# Mutational analysis of a nanobody designed against a DUF2268 protein

The target was a DUF2268 domain-containing protein from Bacillaceae. The site was a strongly acidic surface formed by helices and adjoining loops.

Target sequence: MKVSIAHEYHHSVWTEEYFDPEEPVTVLDNLIFEGKAVMFEKLVYPDYSYIPINRSHILTFWEMIEDDLYKADLERSLEIITGAGNLPYLYGYSEGYKMVESYLNKHPNLTPEEWLGISEDVIFEEGDYLSNY

Starting nanobody (VHH): EVQLVESGGGLVQAGGSLRLSCAASGFTPPYPRRYWYRQAPGKEREWVAAIRSKGYTFYADSVKGRFTISRDNSKNTVYLQMNSLKPEDTAVYYCNVKDGPPGVIWQSYWGQGTQVTVSS

Backbone model:
Amino acid sequence: MKVSIAHEYHHSVWTEEYFDPEEPVTVLDNLIFEGKAVMFEKLVYPDYSYIPINRSHILTFWEMIEDDLYKADLERSLEIITGAGNLPYLYGYSEGYKMVESYLNKHPNLTPEEWLGISEDVIFEEGDYLSNY
Amino acid sequence: EVQLVESGGGLVQAGGSLRLSCAASGFTPPYPRRYWYRQAPGKEREWVAAIRSKGYTFYADSVKGRFTISRDNSKNTVYLQMNSLKPEDTAVYYCNVKDGPPGVIWQSYWGQGTQVTVSS
Repeated sequence: MKVSIAHEYHHSVWTEEYFDPEEPVTVLDNLIFEGKAVMFEKLVYPDYSYIPINRSHILTFWEMIEDDLYKADLERSLEIITGAGNLPYLYGYSEGYKMVESYLNKHPNLTPEEWLGISEDVIFEEGDYLSNY
Repeated sequence: EVQLVESGGGLVQAGGSLRLSCAASGFTPPYPRRYWYRQAPGKEREWVAAIRSKGYTFYADSVKGRFTISRDNSKNTVYLQMNSLKPEDTAVYYCNVKDGPPGVIWQSYWGQGTQVTVSS
């Protein structure tokens, strides 16, 4: 309950601060948006977070979504996030979280206020997440 | 010090073309997101185009098919090729960067703008 509120609070803060309705939102943007929310949730409520993080990096699932990352496609984003079709349950939440984690491991002194505002491109590329695949 | 300097504006007849440039200095990469905005007199500034990581580009509906954003990383310069110009494209055009280095408070950096005037 408090964990879900923290997750949704992040969504509200992010939307007010960074959303531009004219700018396209890609699949990667949506994955990292949710990954930031899950990271924030786990930092605020470490004992109560219910989003499972799969620590495996399975190439066959990654190949199902890799070519979609830079498409502006909300429906595809939701499919990937929730794990529709042949994707694992909550696949995109887990991948998005690991993208953010990969970046933060390289920048351990950043506060939530700082990393919530870092762009998806920077998080993905400077975090070197693709090296896992 | 981060500086963005737009150039290439001017007066052009409807149907004509202009190429805008945005030279950046004082940048320490990575700033993968680069933008063009424009502001007509009495109107709010509006987004025109973006170039993102890996060279992906995005455009406002009003300019799609007519404008092309590109960049030359060796010159730290972003371009806006504007074709089939219309009087409605008359505005001051601004380039923009919206990222910061890791661990720095985010800022939006703007150039001073370049005037584009399209006569009928």

All structures and outcomes were computed, with effects on binding inferred by scoring predicted interfaces rather than measured. Residues were numbered sequentially along each chain, not by an antibody scheme.

In the starting model, nanobody Arg33 (CDR1) formed salt bridges with target Glu23, Asp29, Glu120 and Asp121, and nanobody Arg52 (CDR2) paired with the same two aspartates. Framework Trp47 lay against target Glu22 and Pro24, while CDR3 reached target His107, Gly117 and Ser119. Each candidate was made from, and compared with, the best design so far, termed the reference.

## 1. F58V

F58V in CDR2 was predicted to be harmful. Phe58 had rested against target Pro24 and Thr26, and with valine the nanobody could not be placed reliably. The short, branched side chain probably could not span the surface covered by the ring. The starting design remained the reference.

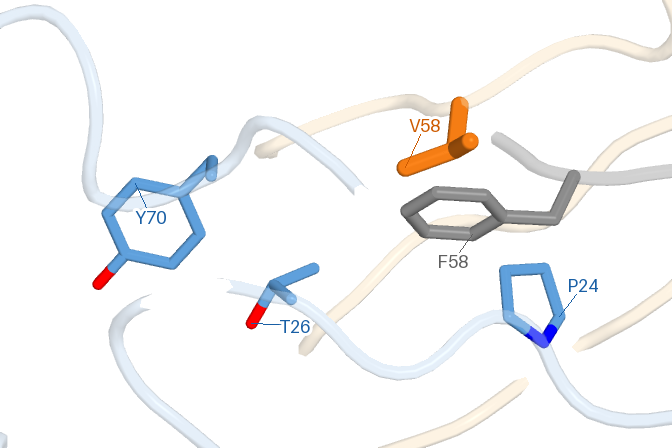
F58V near target Pro24, Thr26 and Tyr70, with the old side chain gray, the new one orange and target residues blue. Only one of the repeated predictions is pictured each time, with dashes for its possible hydrogen bonds; the discussion ignores those that don't recur across predictions.

## 2. F58Y/P101I

The F58Y/P101I candidate was expected to be a stronger binder and became the reference. Tyr58 preserved the packing against target Pro24 and Thr26 and added a hydrogen bond to the backbone of target Tyr70. In CDR3, neither proline nor isoleucine at position 101 made a steady contact.

Elsewhere, framework Tyr37 and Trp47 gained packing against target Glu23, while nanobody Pro32 lost contact with target Val122 and nanobody Asp99 lost its hydrogen bond to target Ser119. The new hydroxyl offered a plausible explanation for the gain, although the mutations were not separated.

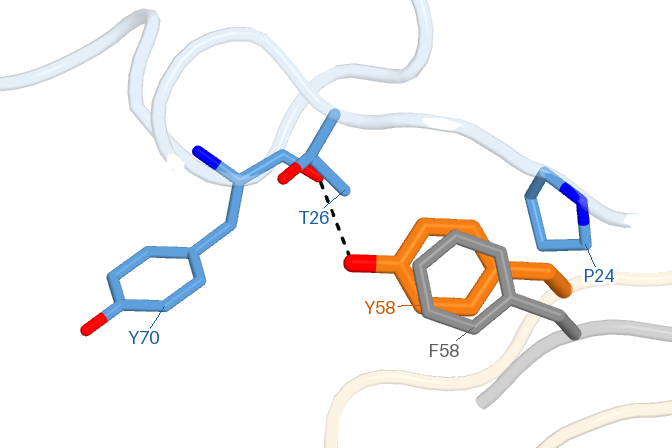
F58Y beside target Pro24, Thr26 and Tyr70.

## 3. Y58R/D99H

Y58R/D99H produced a large predicted loss and was discarded. No dependable complex emerged. Arginine removed the ring and hydroxyl through which Tyr58 had engaged the target, and histidine replaced a CDR3 aspartate lying against target Ser119. Either change could have been responsible.

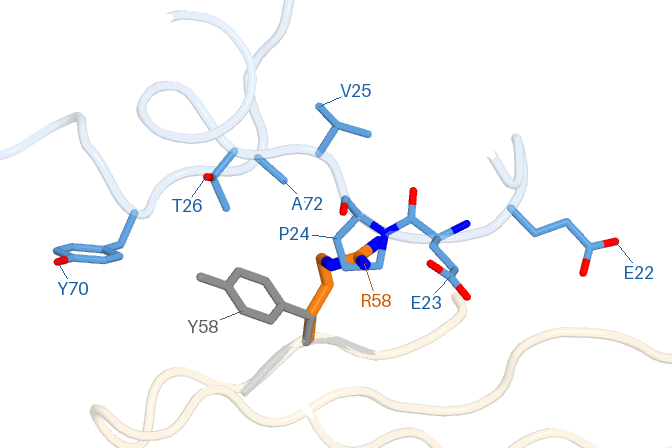
Y58R overlaid on the reference pose, with target Pro24, Thr26, Tyr70 and Ala72.

## 4. Y35E/S53I

Y35E/S53I was computed to be highly unfavorable, and its binding mode was unresolved. In the reference, Tyr35 (CDR1) contacted target Glu23, and Ser53 (CDR2) contacted target Asp121. Glutamate may have introduced charge repulsion, while isoleucine may have crowded a carboxylate with nonpolar bulk. Neither was kept.

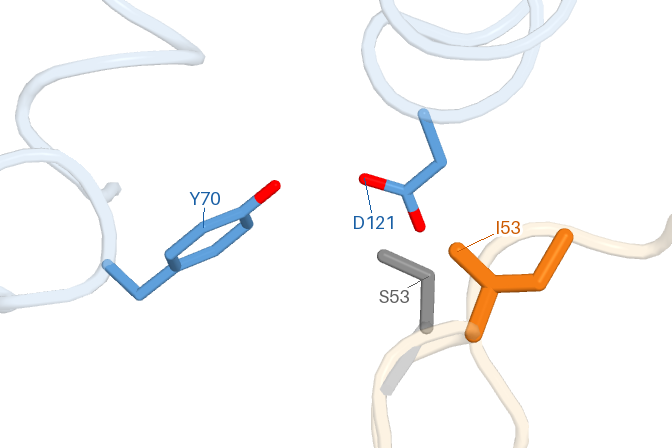
S53I overlaid on the reference pose, with target Tyr70 and Asp121.

## 5. I105L/W106M

The CDR3 pair I105L/W106M was far inferior by the score and was dropped. Ile105 had touched target Glu113, and Trp106 had leaned on target Tyr18. Both replacements were hydrophobic, yet the candidate lacked a credible pose. Altered loop shape was one possibility, but the contacts did not establish a cause.

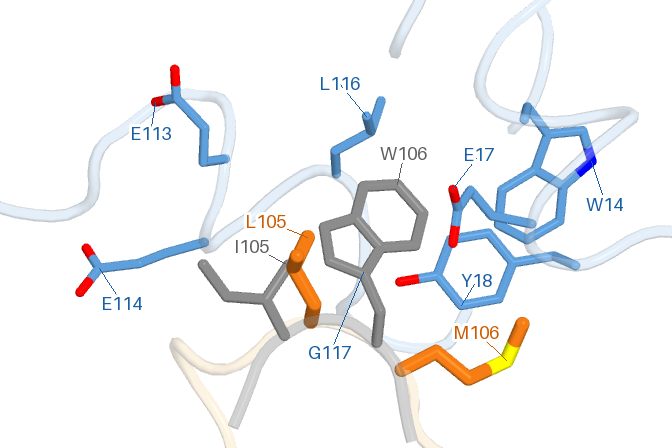
I105L/W106M overlaid on the reference pose, with target Tyr18, Glu113, Glu114 and Gly117.

## 6. P29S

P29S in CDR1 gave a large predicted gain and was carried forward. Neither residue at this position contacted the target steadily, so the effect appeared indirect. Nanobody Tyr31 gained a hydrogen bond to target Glu126, and nanobody Tyr58 and Ile105 gained packing against target Ala72 and Tyr18, respectively. Nanobody Ser53 lost its packing against target Asp121. Proline restricts backbone geometry, and its removal may have let CDR1 settle more favorably.

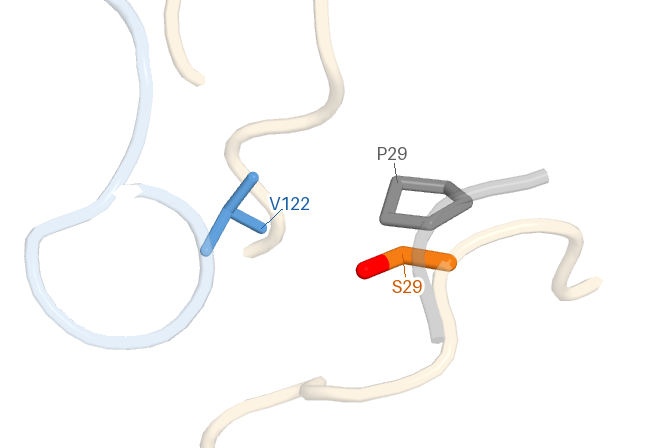
P29S shown with target Val122.

## 7. K54Y/N96V

With K54Y/N96V, the nanobody was expected to be a weaker binder, and the reference stood. Tyrosine at CDR2 position 54 maintained contact with target Tyr70 but gave up the lysine's salt bridge to target Glu125. In CDR3, Asn96 had only grazed target Glu23, and valine made no steady contact. Loss of the charge pair was a likely cause, although a structural effect of N96V could not be excluded.

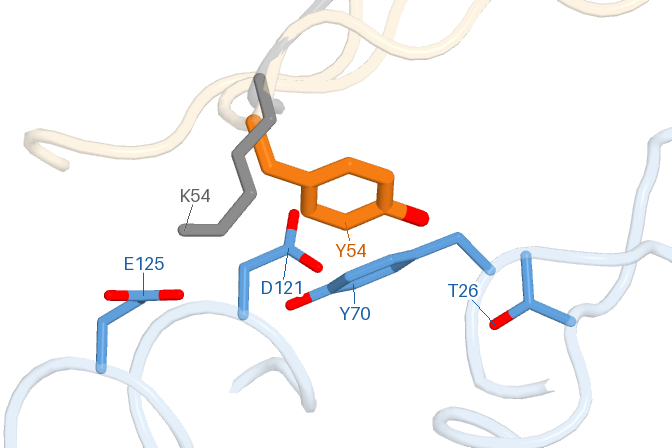
K54Y among target Thr26, Tyr70, Asp121 and Glu125.

## 8. I105P

I105P was predicted to be harmless but offered no clear advantage and was not retained. Isoleucine had contacted target Tyr18, whereas proline lay against target Glu114 and Gly117. Nearby in CDR3, Pro102 reached target Glu126 and the Gly103 backbone hydrogen-bonded to target Tyr103, while framework Trp47 lost contact with target Glu23. The interface seemed to have exchanged one set of contacts for another of similar value.

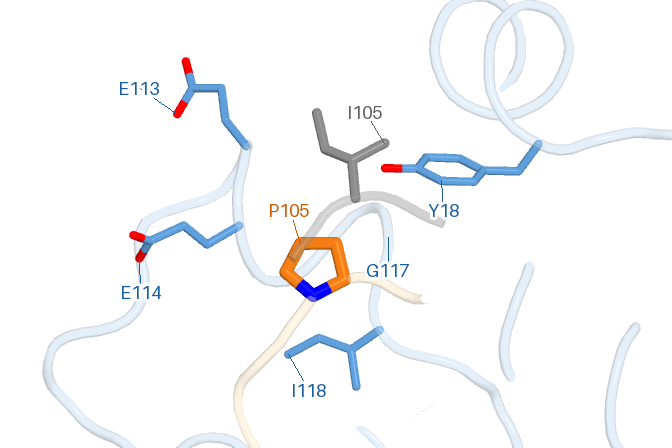
I105P with target Tyr18, Glu113, Glu114, Gly117 and Ile118.

## 9. R33T

The single mutation R33T was predicted to be severely harmful and was rejected. Arg33 had bridged target Asp29, Glu120 and Asp121, and without it no reliable complex was obtained. Threonine has neither the charge nor the reach of arginine, suggesting that pairing with this acidic cluster anchored the interface.

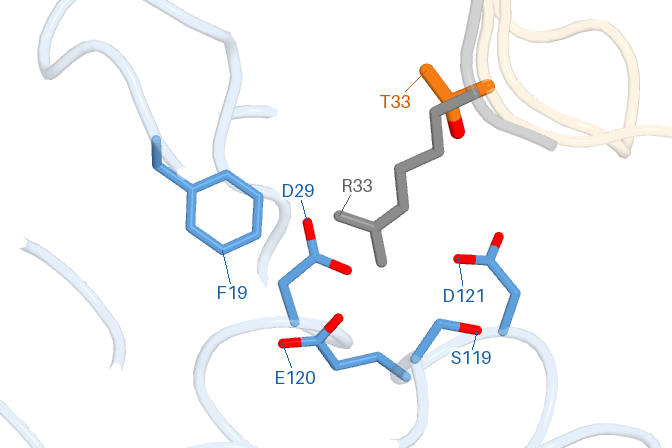
R33T overlaid on the reference pose, with target Asp29, Glu120 and Asp121.

## 10. R33Y/Y58F

A large predicted loss followed R33Y/Y58F, leaving the reference in place. The candidate had no well-defined pose. Tyrosine at position 33 could not reproduce the arginine's salt bridges, and Phe58 lacked the hydroxyl that had bonded to target Tyr70. Because Phe58 had been tolerated in the starting design, loss of the arginine was the likelier main cause.

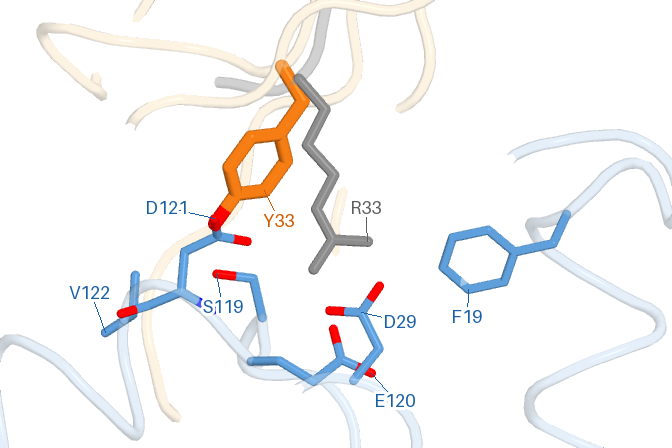
R33Y overlaid on the reference pose, with target Phe19, Asp29, Glu120 and Asp121.

## 11. G100Y

G100Y in CDR3 was computed to be roughly neutral and was not adopted. The glycine backbone had hydrogen-bonded to target Ser119, whereas tyrosine packed against target Ile118. Framework Trp47 gained a backbone hydrogen bond to target Glu22, and nanobody Tyr31 lost its bond to target Glu126. These changes apparently offset one another.

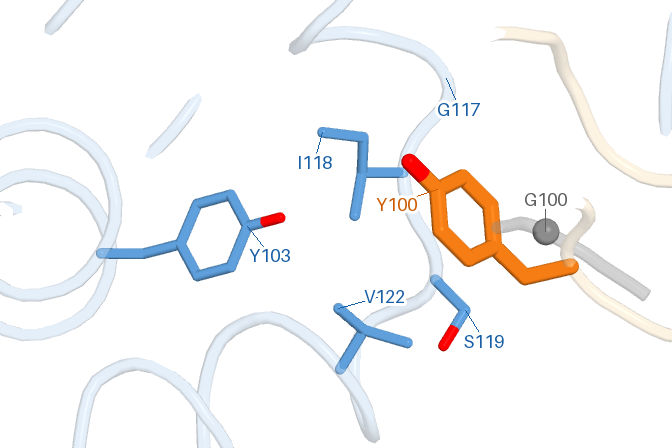
G100Y near target Tyr103, Ile118, Ser119 and Val122.

## 12. K98Y

The K98Y candidate was expected to be a much weaker binder and was set aside. Lys98 in CDR3 had both packed against target Glu23 and formed a salt bridge with it. With tyrosine, placement of the nanobody became uncertain, possibly because the charge pair was lost or the rigid ring fitted poorly.

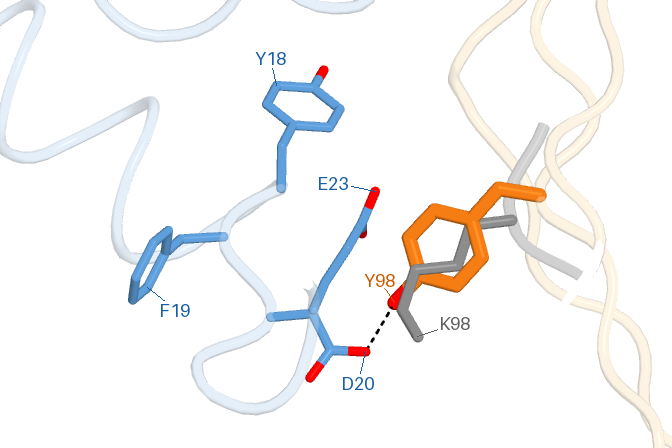
K98Y with target Tyr18, Phe19, Asp20 and Glu23.

## 13. V104K/W106E

V104K/W106E was superior by the score and became the reference. Trp106 had packed against target Tyr18, Gly117 and Ser119, whereas Glu106 formed a backbone-to-backbone hydrogen bond with target Gly117. Position 104 stayed peripheral, with lysine only brushing target Gly117 and Ile118.

Other CDR3 contacts shifted as well. Pro102 met target Glu126, the Gly103 backbone bonded to target Tyr103, and Ile105 left target Tyr18 and gained contact with target Gly117. Nanobody Lys98 lost its packing against target Glu23 but kept the salt bridge. The gain may have reflected loop repositioning or the lysine's general attraction to an acidic surface, and neither mutation could be credited alone.

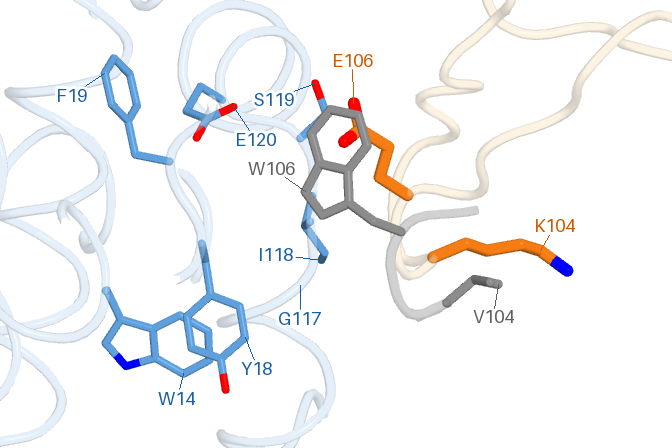
V104K/W106E alongside target Tyr18, Gly117, Ile118 and Ser119.

## 14. R52A

R52A in CDR2 was computed to be strongly unfavorable, so the arginine was kept. Arg52 had formed a salt bridge with target Asp29 and a hydrogen bond to the backbone of target Pro24. Alanine could supply neither, and the absence of a convincing pose suggested that this arginine was a second anchor.

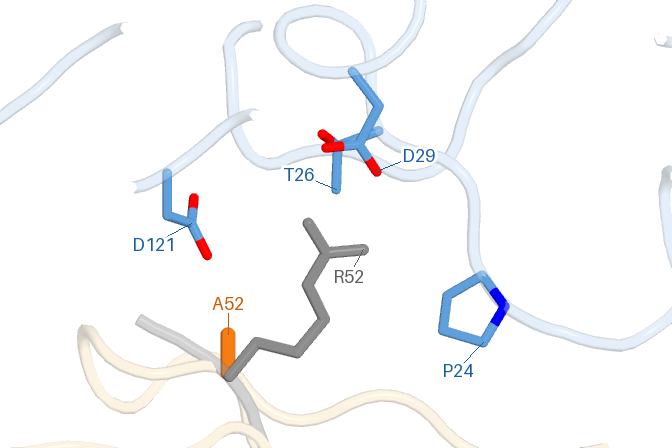
R52A overlaid on the reference pose, with target Pro24, Thr26, Asp29 and Asp121.

## 15. I101K/G103I

By the score, the CDR3 pair I101K/G103I was comparable to the reference, which was retained. Lys101, like isoleucine, made only marginal contact with target Val122. Nanobody Ile103 preserved the hydrogen bond to target Tyr103, presumably because it involved the main chain, and added packing against target His107 without evident net benefit.

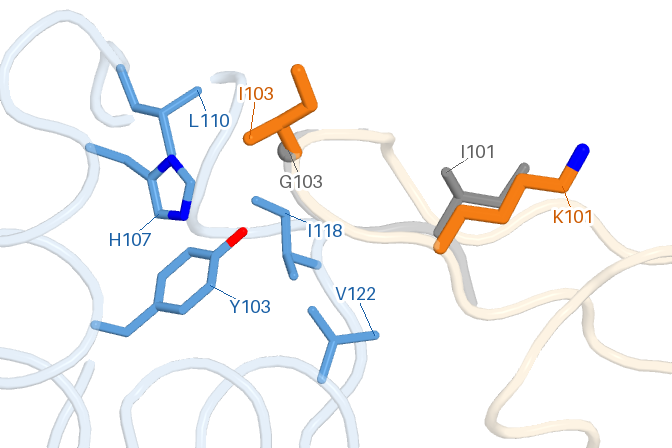
I101K/G103I near target Tyr103, His107 and Val122.

## 16. R52Y/I105Y

R52Y/I105Y was predicted to be very harmful and was discarded. No trustworthy arrangement of the complex was found. Tyr52 removed the charge that had paired with target Asp29, while Tyr105 added bulk where isoleucine had met target Glu114 and Gly117. Given the R52A result, losing the arginine may have sufficed, and the effect of I105Y remained unknown.

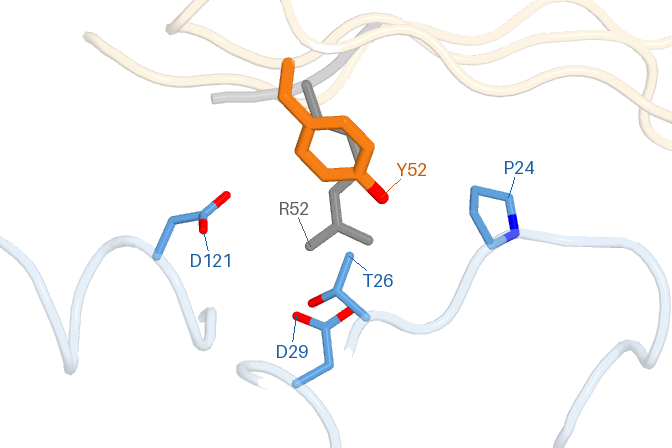
R52Y overlaid on the reference pose, with target Pro24, Thr26, Asp29 and Asp121.

## 17. Y31W/I101T

Y31W/I101T brought little predicted change and was not carried forward. In CDR1, tryptophan retained the tyrosine's packing against target Val122, Glu125 and Glu126 and its hydrogen bond to Glu126, but not its contact with target Asp121. Either aromatic hydrogen-bond donor therefore appeared adequate. In CDR3, Thr101 remained at the fringe of target Val122.

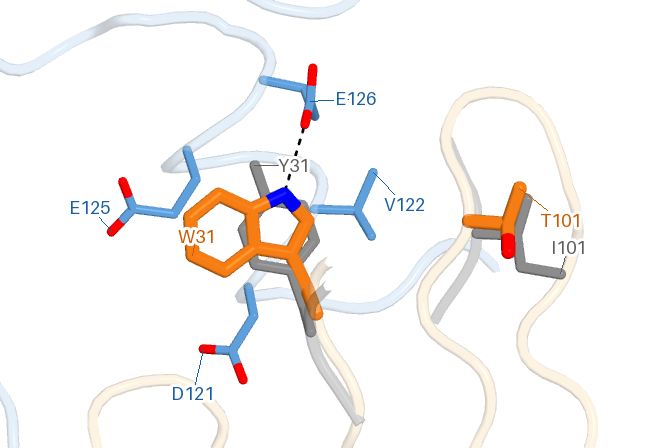
Y31W/I101T with target Asp121, Val122, Glu125 and Glu126.

## Final design and target preferences

The best design was candidate 13, which carried P29S/F58Y/P101I/V104K/W106E. It was far superior to the starting nanobody by the score, and its interface was predicted with confidence.

Final sequence: EVQLVESGGGLVQAGGSLRLSCAASGFTSPYPRRYWYRQAPGKEREWVAAIRSKGYTYYADSVKGRFTISRDNSKNTVYLQMNSLKPEDTAVYYCNVKDGIPGKIEQSYWGQGTQVTVSS

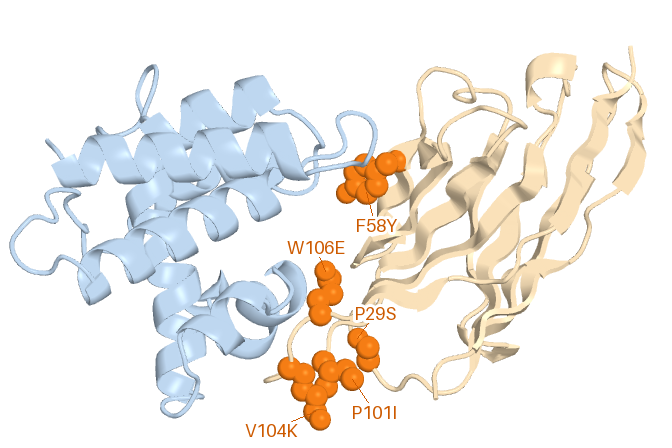
The final complex, with the target pale blue, the nanobody pale orange and side chains that differ from the start as orange spheres.

The predictions favored long, positively charged side chains facing the target's carboxylates. On the nanobody, these were Arg33 for target Asp29, Glu120 and Asp121, Arg52 for target Asp29, and Lys98 for target Glu23. Nanobody Lys54, paired with target Glu125, had more tentative support.

Around these charges, the models favored an aromatic ring at nanobody position 58 against target Pro24 and Thr26, probably best as tyrosine, whose hydroxyl could reach the target backbone. Position 31 accepted tyrosine or tryptophan, and position 29 strongly favored serine over proline despite making no steady contact. CDR3 positions 100 to 106 accepted varied side chains, with backbone hydrogen bonds to target Tyr103 and Gly117 in the final model, although even conservative changes there could be costly, as I105L/W106M showed.

The predictions argued against neutralizing the basic anchors, removing the ring at position 58, or combining an acid at position 35 with a bulky hydrophobic residue at position 53 beside the target's acidic groups.